# Editing a minibinder against an Amycolatopsis I36 protein

The target was a protein of peptidase inhibitor family I36 from Amycolatopsis, possibly a single domain of it. Its binding site was a surface of strands and adjoining loops that mixed aromatic, polar and charged side chains.

Target sequence: MIHARTGRHARRGRGITALSLAIGLSFATAPTAAAAAPEEHCVYSVTSQTYDCYDTVDQAHARGERLASASAEIIGGMVFEHINYGGRSLTLLVPEPCPKNDLVDFWFPLEDHVLRNEISSVQGWSTCWVWLYRQDGSREGPYRGDHADVGSHINDETWVVGLS

Starting binder, 70 residues: QELYRKLTLKEKLELMKEFAEEQGYSKKDKIAFIQALMKAQENSGQKIDTLADLKEFMKEFEKWRKENNQ

All structures here were modelled, so every effect on binding is a prediction, with no measurement behind it. The binder met the target with its first two helices and the loop before them. Each mutant was built from the best design so far, the working design, and compared with it.

## Along the two helices

We begin with Lys10→Phe/Glu42→Leu. Lys10, in helix 1, made a backbone hydrogen bond with the target's Gln135 and touched Trp159, while Glu42, in helix 2, lay against the target's Trp107. For this mutant, predicted affinity fell. No reliable pose emerged, and neither edit could be blamed individually.

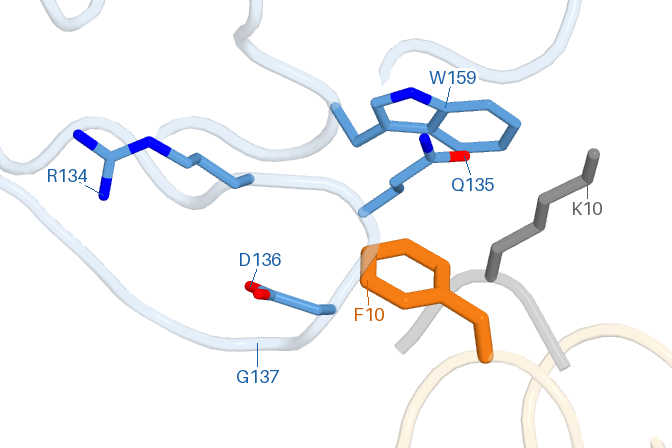
Lys10→Phe laid onto the earlier pose near Gln135 and Trp159, with the old side chain gray, the new one orange and target residues blue. Dashes in these pictures mark polar contacts in a single prediction; some don't hold up in repeat predictions, and the text doesn't count them.

Lys27→Gly removed a helix 2 side chain that rested on the target's Tyr51. The edit was a predicted loss for binding. The complex became uncertain, perhaps because glycine both gave up that contact and loosened the helix.

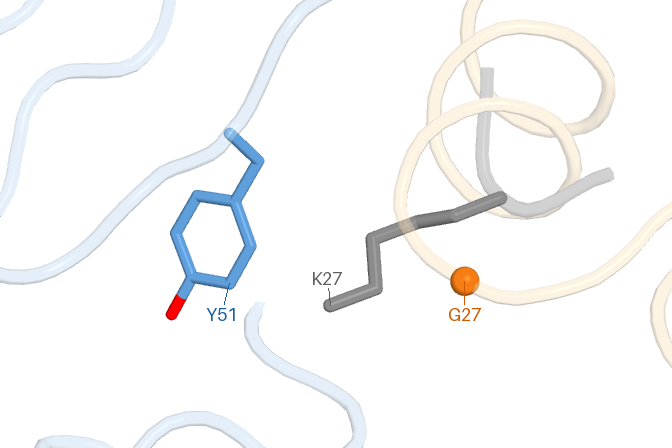
Lys27→Gly laid onto the earlier pose, beside the target's Tyr51.

Next came Ile31→Asn/Ala32→Asn, also in helix 2. Ile31 touched the target's Tyr44 and Tyr51, and Ala32 only grazed Gln49. Once these edits were in the sequence, predicted affinity was much higher, and this became the working design. Asn31 hydrogen-bonded to the target's Val46 backbone and to Gln49, while Asn32 found no lasting partner. The binder's Lys17 also formed salt bridges with the target's Glu111 and Asp112. A small amide plausibly suited the polar groups around position 31, though the pair did not separate the two edits.

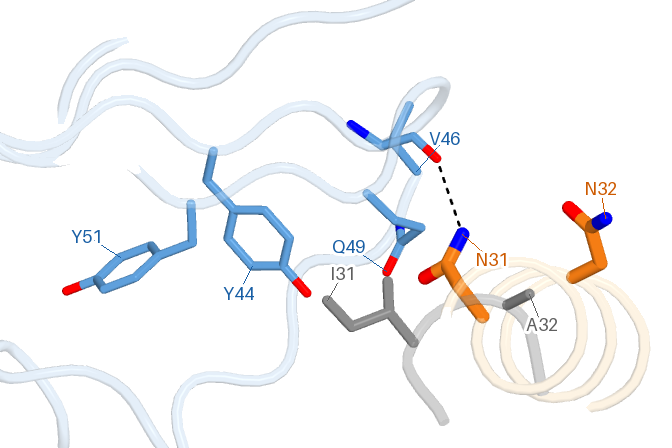
Ile31→Asn/Ala32→Asn with the target's Tyr44, Val46, Gln49 and Tyr51.

## The start of helix 1 and its companions

In Leu9→Lys/Asn43→Ala, the old leucine nestled against the target's Tyr133, Gly137 and Val160, its backbone bonded to Gln135. Asn43, in helix 2, touched the target's Leu103 and Trp107 and hydrogen-bonded to the Val104 backbone. Modelled affinity fell sharply, and no dependable pose remained. A charge in a nonpolar spot or the missing hydrogen bond could each have been responsible.

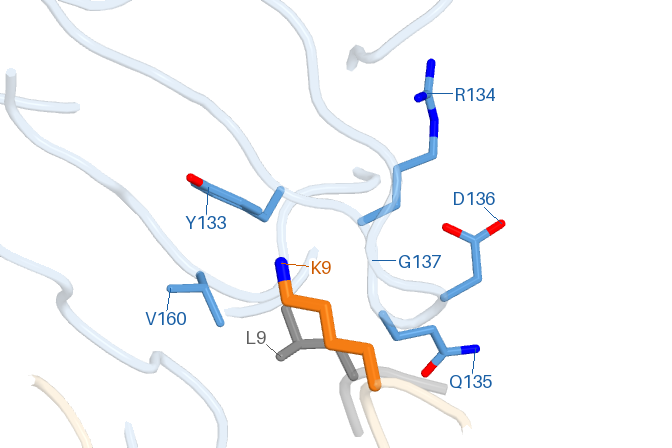
Leu9→Lys laid onto the earlier pose, among the target's Tyr133, Gln135, Gly137 and Val160.

Leu9→Glu/Met38→Val put the opposite charge at that spot and shortened a helix 2 methionine that lay on the target's Trp107. The pair was a computed loss for binding. The binder moved to a different pose, with Glu9 touching the target's Lys100 and Trp129 and salt-bridging to Arg144, and Val38 beside Ser126. The original site apparently no longer suited it.

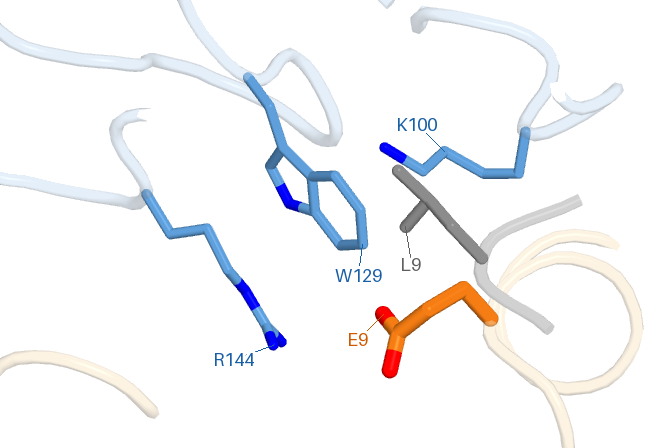
Leu9→Glu, with the old binder laid onto the new pose, near the target's Lys100, Trp129 and Arg144.

Leu13→Met/Lys27→Phe changed a helix 1 leucine touching the target's Pro109 and a lysine that now only brushed Gln49. With these in place, expected affinity was much lower. The model settled on no clear pose, and those modest contacts did not explain why.

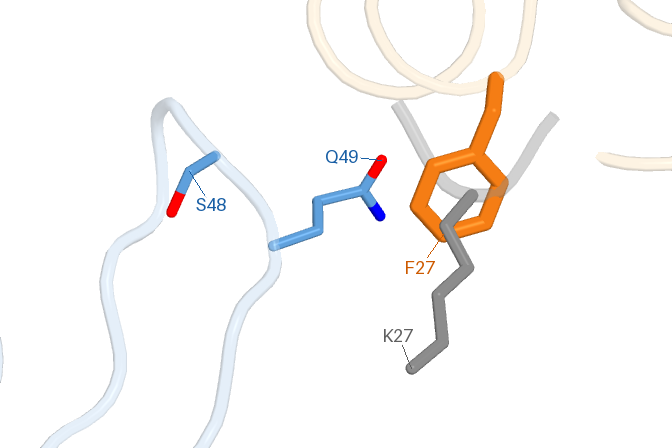
Lys27→Phe near the target's Ser48 and Gln49.

Leu9→Ala, on its own, trimmed the side chain that sat against the target's Tyr133, Gly137 and Val160. Predicted affinity dropped steeply, and the pose became uncertain. Alanine can make the same backbone hydrogen bond, so the leucine's nonpolar bulk was probably what mattered.

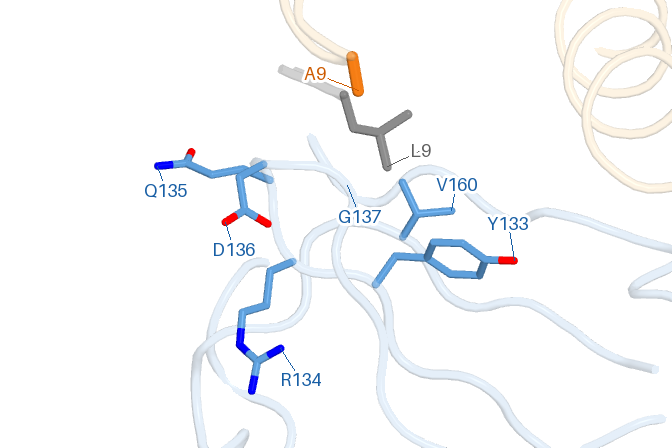
Leu9→Ala laid onto the earlier pose, facing the target's Tyr133, Gly137 and Val160.

## Helix 2 at the target's Trp107

Lys39→Met replaced a lysine lying against the target's Trp107. It was a predicted gain for binding and was carried forward. Met39 kept that contact, and the binder shifted: its Ile34 reached the target's Pro109, Met38 reached Tyr133 and Lys28 made a backbone hydrogen bond with Gln49, although helix 1 gave up some packing. Methionine may have fitted the ring better than lysine, and seated helix 2 better too.

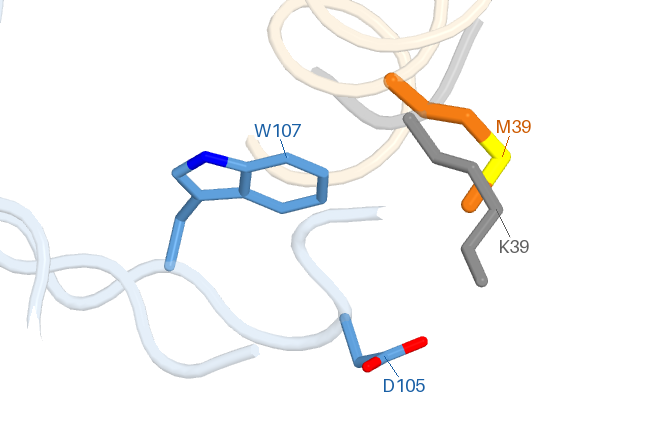
Lys39→Met beside the target's Asp105 and Trp107.

Gln35→Asn shortened a residue that both lay against the target's Trp107 and hydrogen-bonded to its backbone. Once asparagine was there, predicted affinity was far lower. Asn35 hardly reached the tryptophan, and the hydrogen bond was gone. The same amide, one methylene shorter, seemed unable to span the gap.

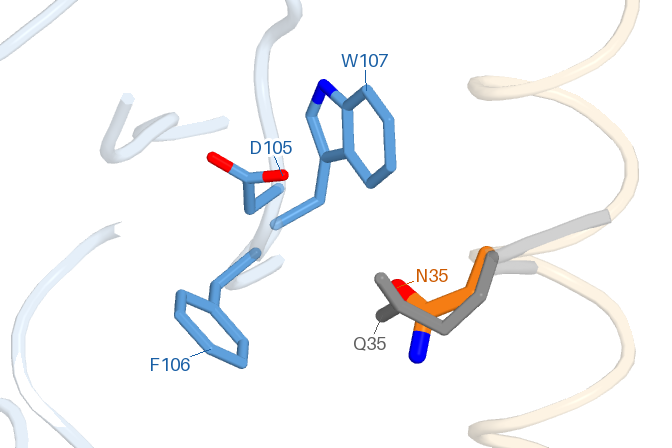
Gln35→Asn alongside the target's Asp105, Phe106 and Trp107.

Met39→Arg/Asp53→Glu combined an edit at the target's Trp107 with one in helix 3, where Asp53 had no stable target contact. For this mutant, computed affinity fell a long way. Arg39 stayed on the tryptophan and hydrogen-bonded to the target's Asp105 backbone, while Glu53 remained out of contact. The helix 2 contacts gained with Met39 disappeared and some helix 1 packing returned, but this did not reveal which edit was costly.

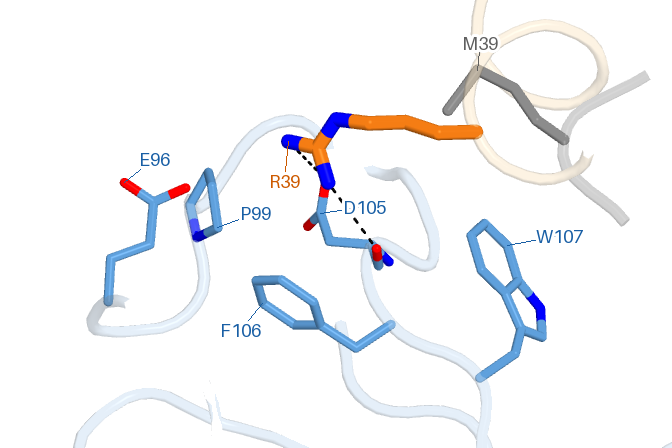
Met39→Arg near the target's Asp105, Phe106 and Trp107.

## Helix 1 and the target's loops

Leu9→Phe enlarged the side chain then touching the target's Gly137 and Val160. It was a large predicted loss for binding, leaving no trustworthy pose. Since alanine had also fared badly, this spot appeared to select for size and shape as well as hydrophobicity.

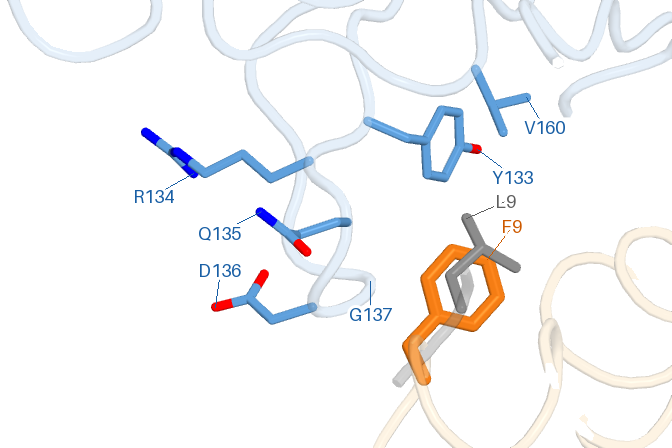
Leu9→Phe laid onto the earlier pose, near the target's Tyr133, Gly137 and Val160.

Glu14→Val altered a helix 1 residue with no persistent target partner. With valine there, expected affinity was essentially unchanged, and the working design kept Glu14. Val14 just skimmed the target's Glu111. The binder's Lys17 gained a salt bridge to Asp112 while Lys28 lost its bond to Gln49, changes that may have offset each other.

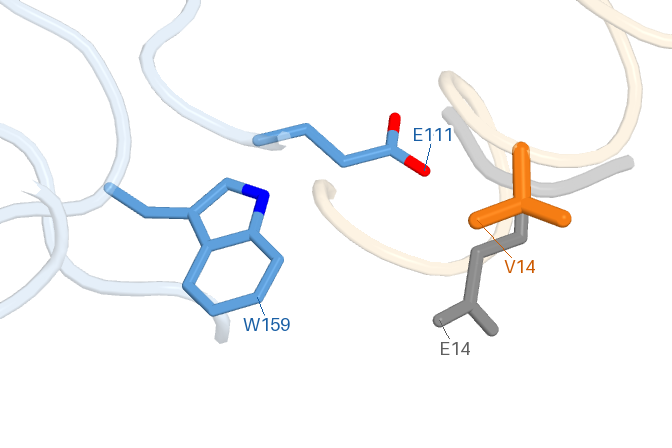
Glu14→Val with the target's Glu111 and Trp159.

## Across the interface

In Thr8→Phe/Asn31→Ile, the threonine in the binder's opening loop touched the target's Asp136, and the asparagine touched Gln49. Modelled affinity fell. Phe8 stayed against Asp136 and Ile31 met Tyr44 and Gln49, while the binder's Lys10 gained a hydrogen bond to Gln135 and Lys28 lost its own. Both edits put nonpolar groups beside polar ones, so either might have been at fault.

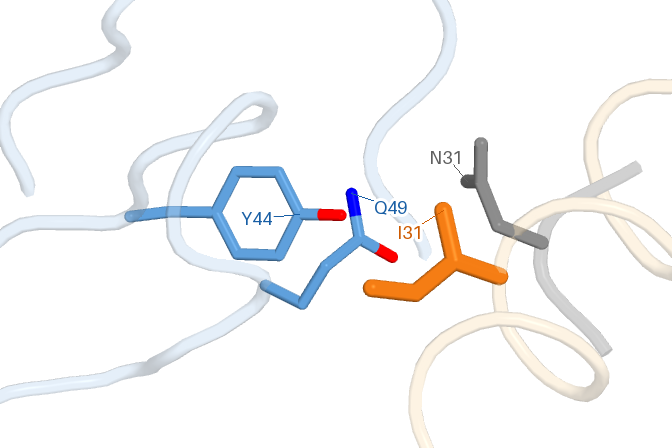
Asn31→Ile beside the target's Tyr44 and Gln49.

Glu21→Lys/Met39→Arg reversed a helix 1 charge that had no regular target contact and again replaced the methionine on the target's Trp107. The pair was a predicted gain for binding and became the working design. Arg39 lay against the ring, and Lys21 stayed clear of the target. The binder's Leu9 regained Tyr133 and Lys17 bridged to Glu111, although Glu14 came close to that same acid.

Arg39 had now appeared in both a loss and a gain, so its companion edit evidently mattered. Lys21 may have helped by making helix 1 more positive near the target's acidic loop, but it was never tested alone.

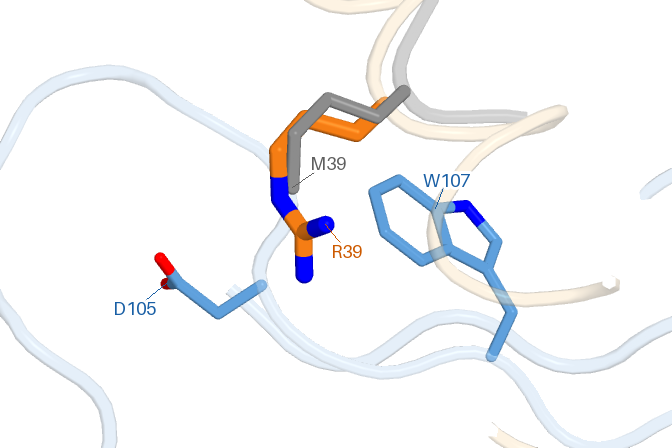
Met39→Arg by the target's Asp105 and Trp107.

Leu13→Ile/Glu42→Gly changed a leucine that only just reached the target's Trp159 and Val160, and a glutamate that touched Trp107 and Tyr133 and salt-bridged to Arg139. With both in the sequence, predicted affinity was much lower. No convincing pose was found. Losing the glutamate's contacts was a plausible cause, though both new residues are also poorer helix formers.

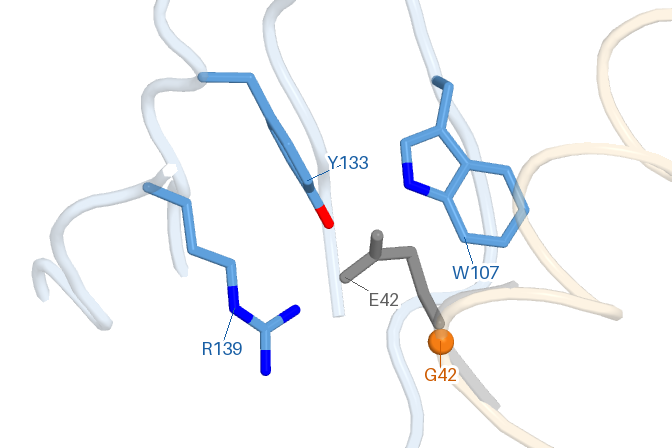
Glu42→Gly among the target's Trp107, Tyr133 and Arg139.

## The target's Val46 and its acidic loop

Asn31→Ile was then made alone, removing the amide that hydrogen-bonded to the target's Val46 backbone and touched Gln49. Computed affinity fell sharply. Ile31 lay against Tyr44 and Gln49 without that bond, and the binder also lost its Leu9 contact with Tyr133 and its Lys17 bridge to Glu111. This isolated the value of Asn31, whose hydrogen bond probably helped position the whole binder.

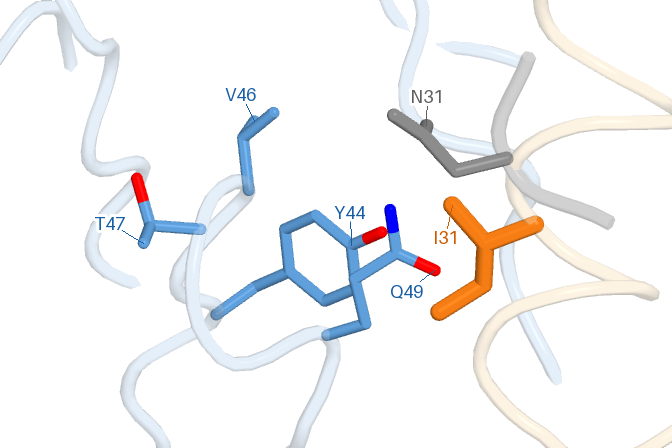
Asn31→Ile with the target's Tyr44, Val46, Thr47 and Gln49.

Lys17→Arg kept the positive charge of a helix 1 residue that salt-bridged to the target's Glu111 and Asp112. It was a large predicted loss for binding. Arg17 held Glu111 but let go of Asp112, and a new hydrogen bond from the binder's Arg39 to the Asp105 backbone did not compensate. Lysine's compact tip likely fitted the neighboring acids better than arginine's broad, flat group.

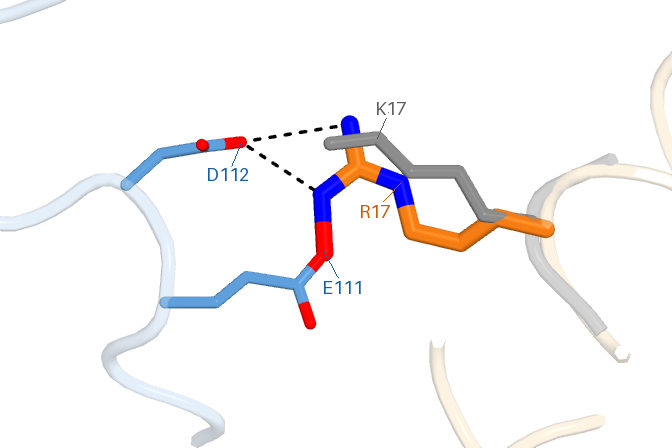
Lys17→Arg facing the target's Glu111 and Asp112.

Thr8→Asp/Asn31→Gln put an acid in place of the threonine touching the target's Asp136 and lengthened the amide bonded to the Val46 backbone. Once these were in, expected affinity was lower. Asp8 touched Gln135 and Asp136, while Gln31 stayed against Gln49 but hydrogen-bonded to Tyr44 instead. Repulsion between the aspartates or the redirected bond could have accounted for the loss.

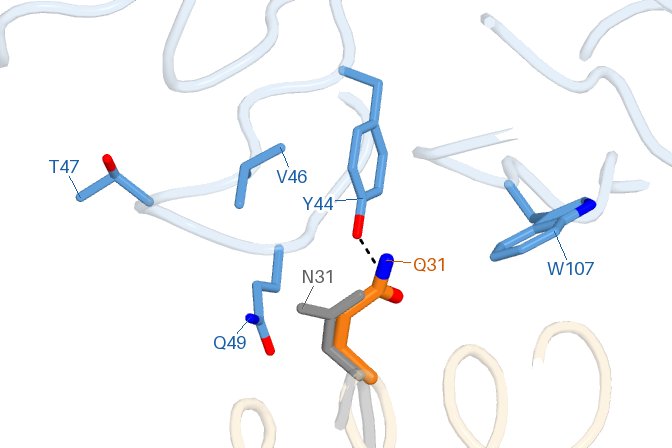
Asn31→Gln near the target's Tyr44, Val46 and Gln49.

## What the target wants from a binder

The best design was the one that followed Glu21→Lys/Met39→Arg. Relative to the start it carried Glu21→Lys/Ile31→Asn/Ala32→Asn/Lys39→Arg, and it was predicted to bind far better, with a confidently modelled interface.

Final sequence: QELYRKLTLKEKLELMKEFAKEQGYSKKDKNNFIQALMRAQENSGQKIDTLADLKEFMKEFEKWRKENNQ

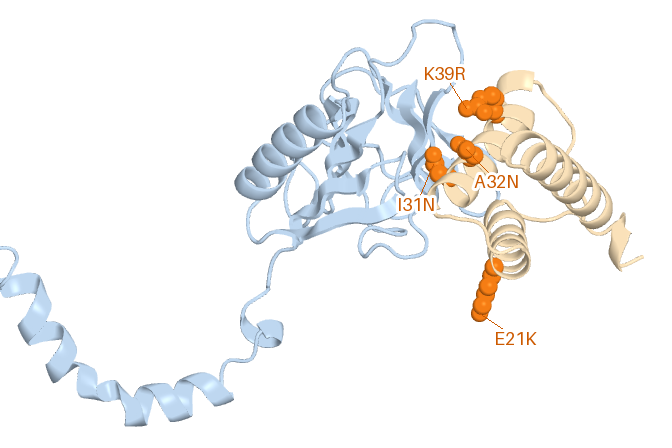
The whole final complex, with the target pale blue, the binder pale orange and side chains that differ from the start as orange spheres.

On helix 1, the predictions favored leucine at position 9, against the target's Tyr133, Gly137 and Val160, with the backbone of positions 9 and 10 bonded to Gln135. They favored lysine at 17 for the target's Glu111 and Asp112.

On helix 2, they favored amides of matching reach for the target's backbone: Asn31 for Val46 and Gln35 for Trp107. Long side chains at 38, 39 and 42 covered the target's Trp107, with Glu42 also pairing with Arg139, and the binder's Asn43 bonded to the Val104 backbone. Positions 38, 42 and 43 were only edited in pairs, so their needs were less certain, and the merit of Arg39 depended on its companion edit.

The predictions argued against shrinking, enlarging or probably charging position 9, against a nonpolar residue at 31, and against glycine in helix 2. They also warned against trusting conservative edits, since Gln35→Asn and Lys17→Arg kept the general chemistry yet each brought a large predicted loss.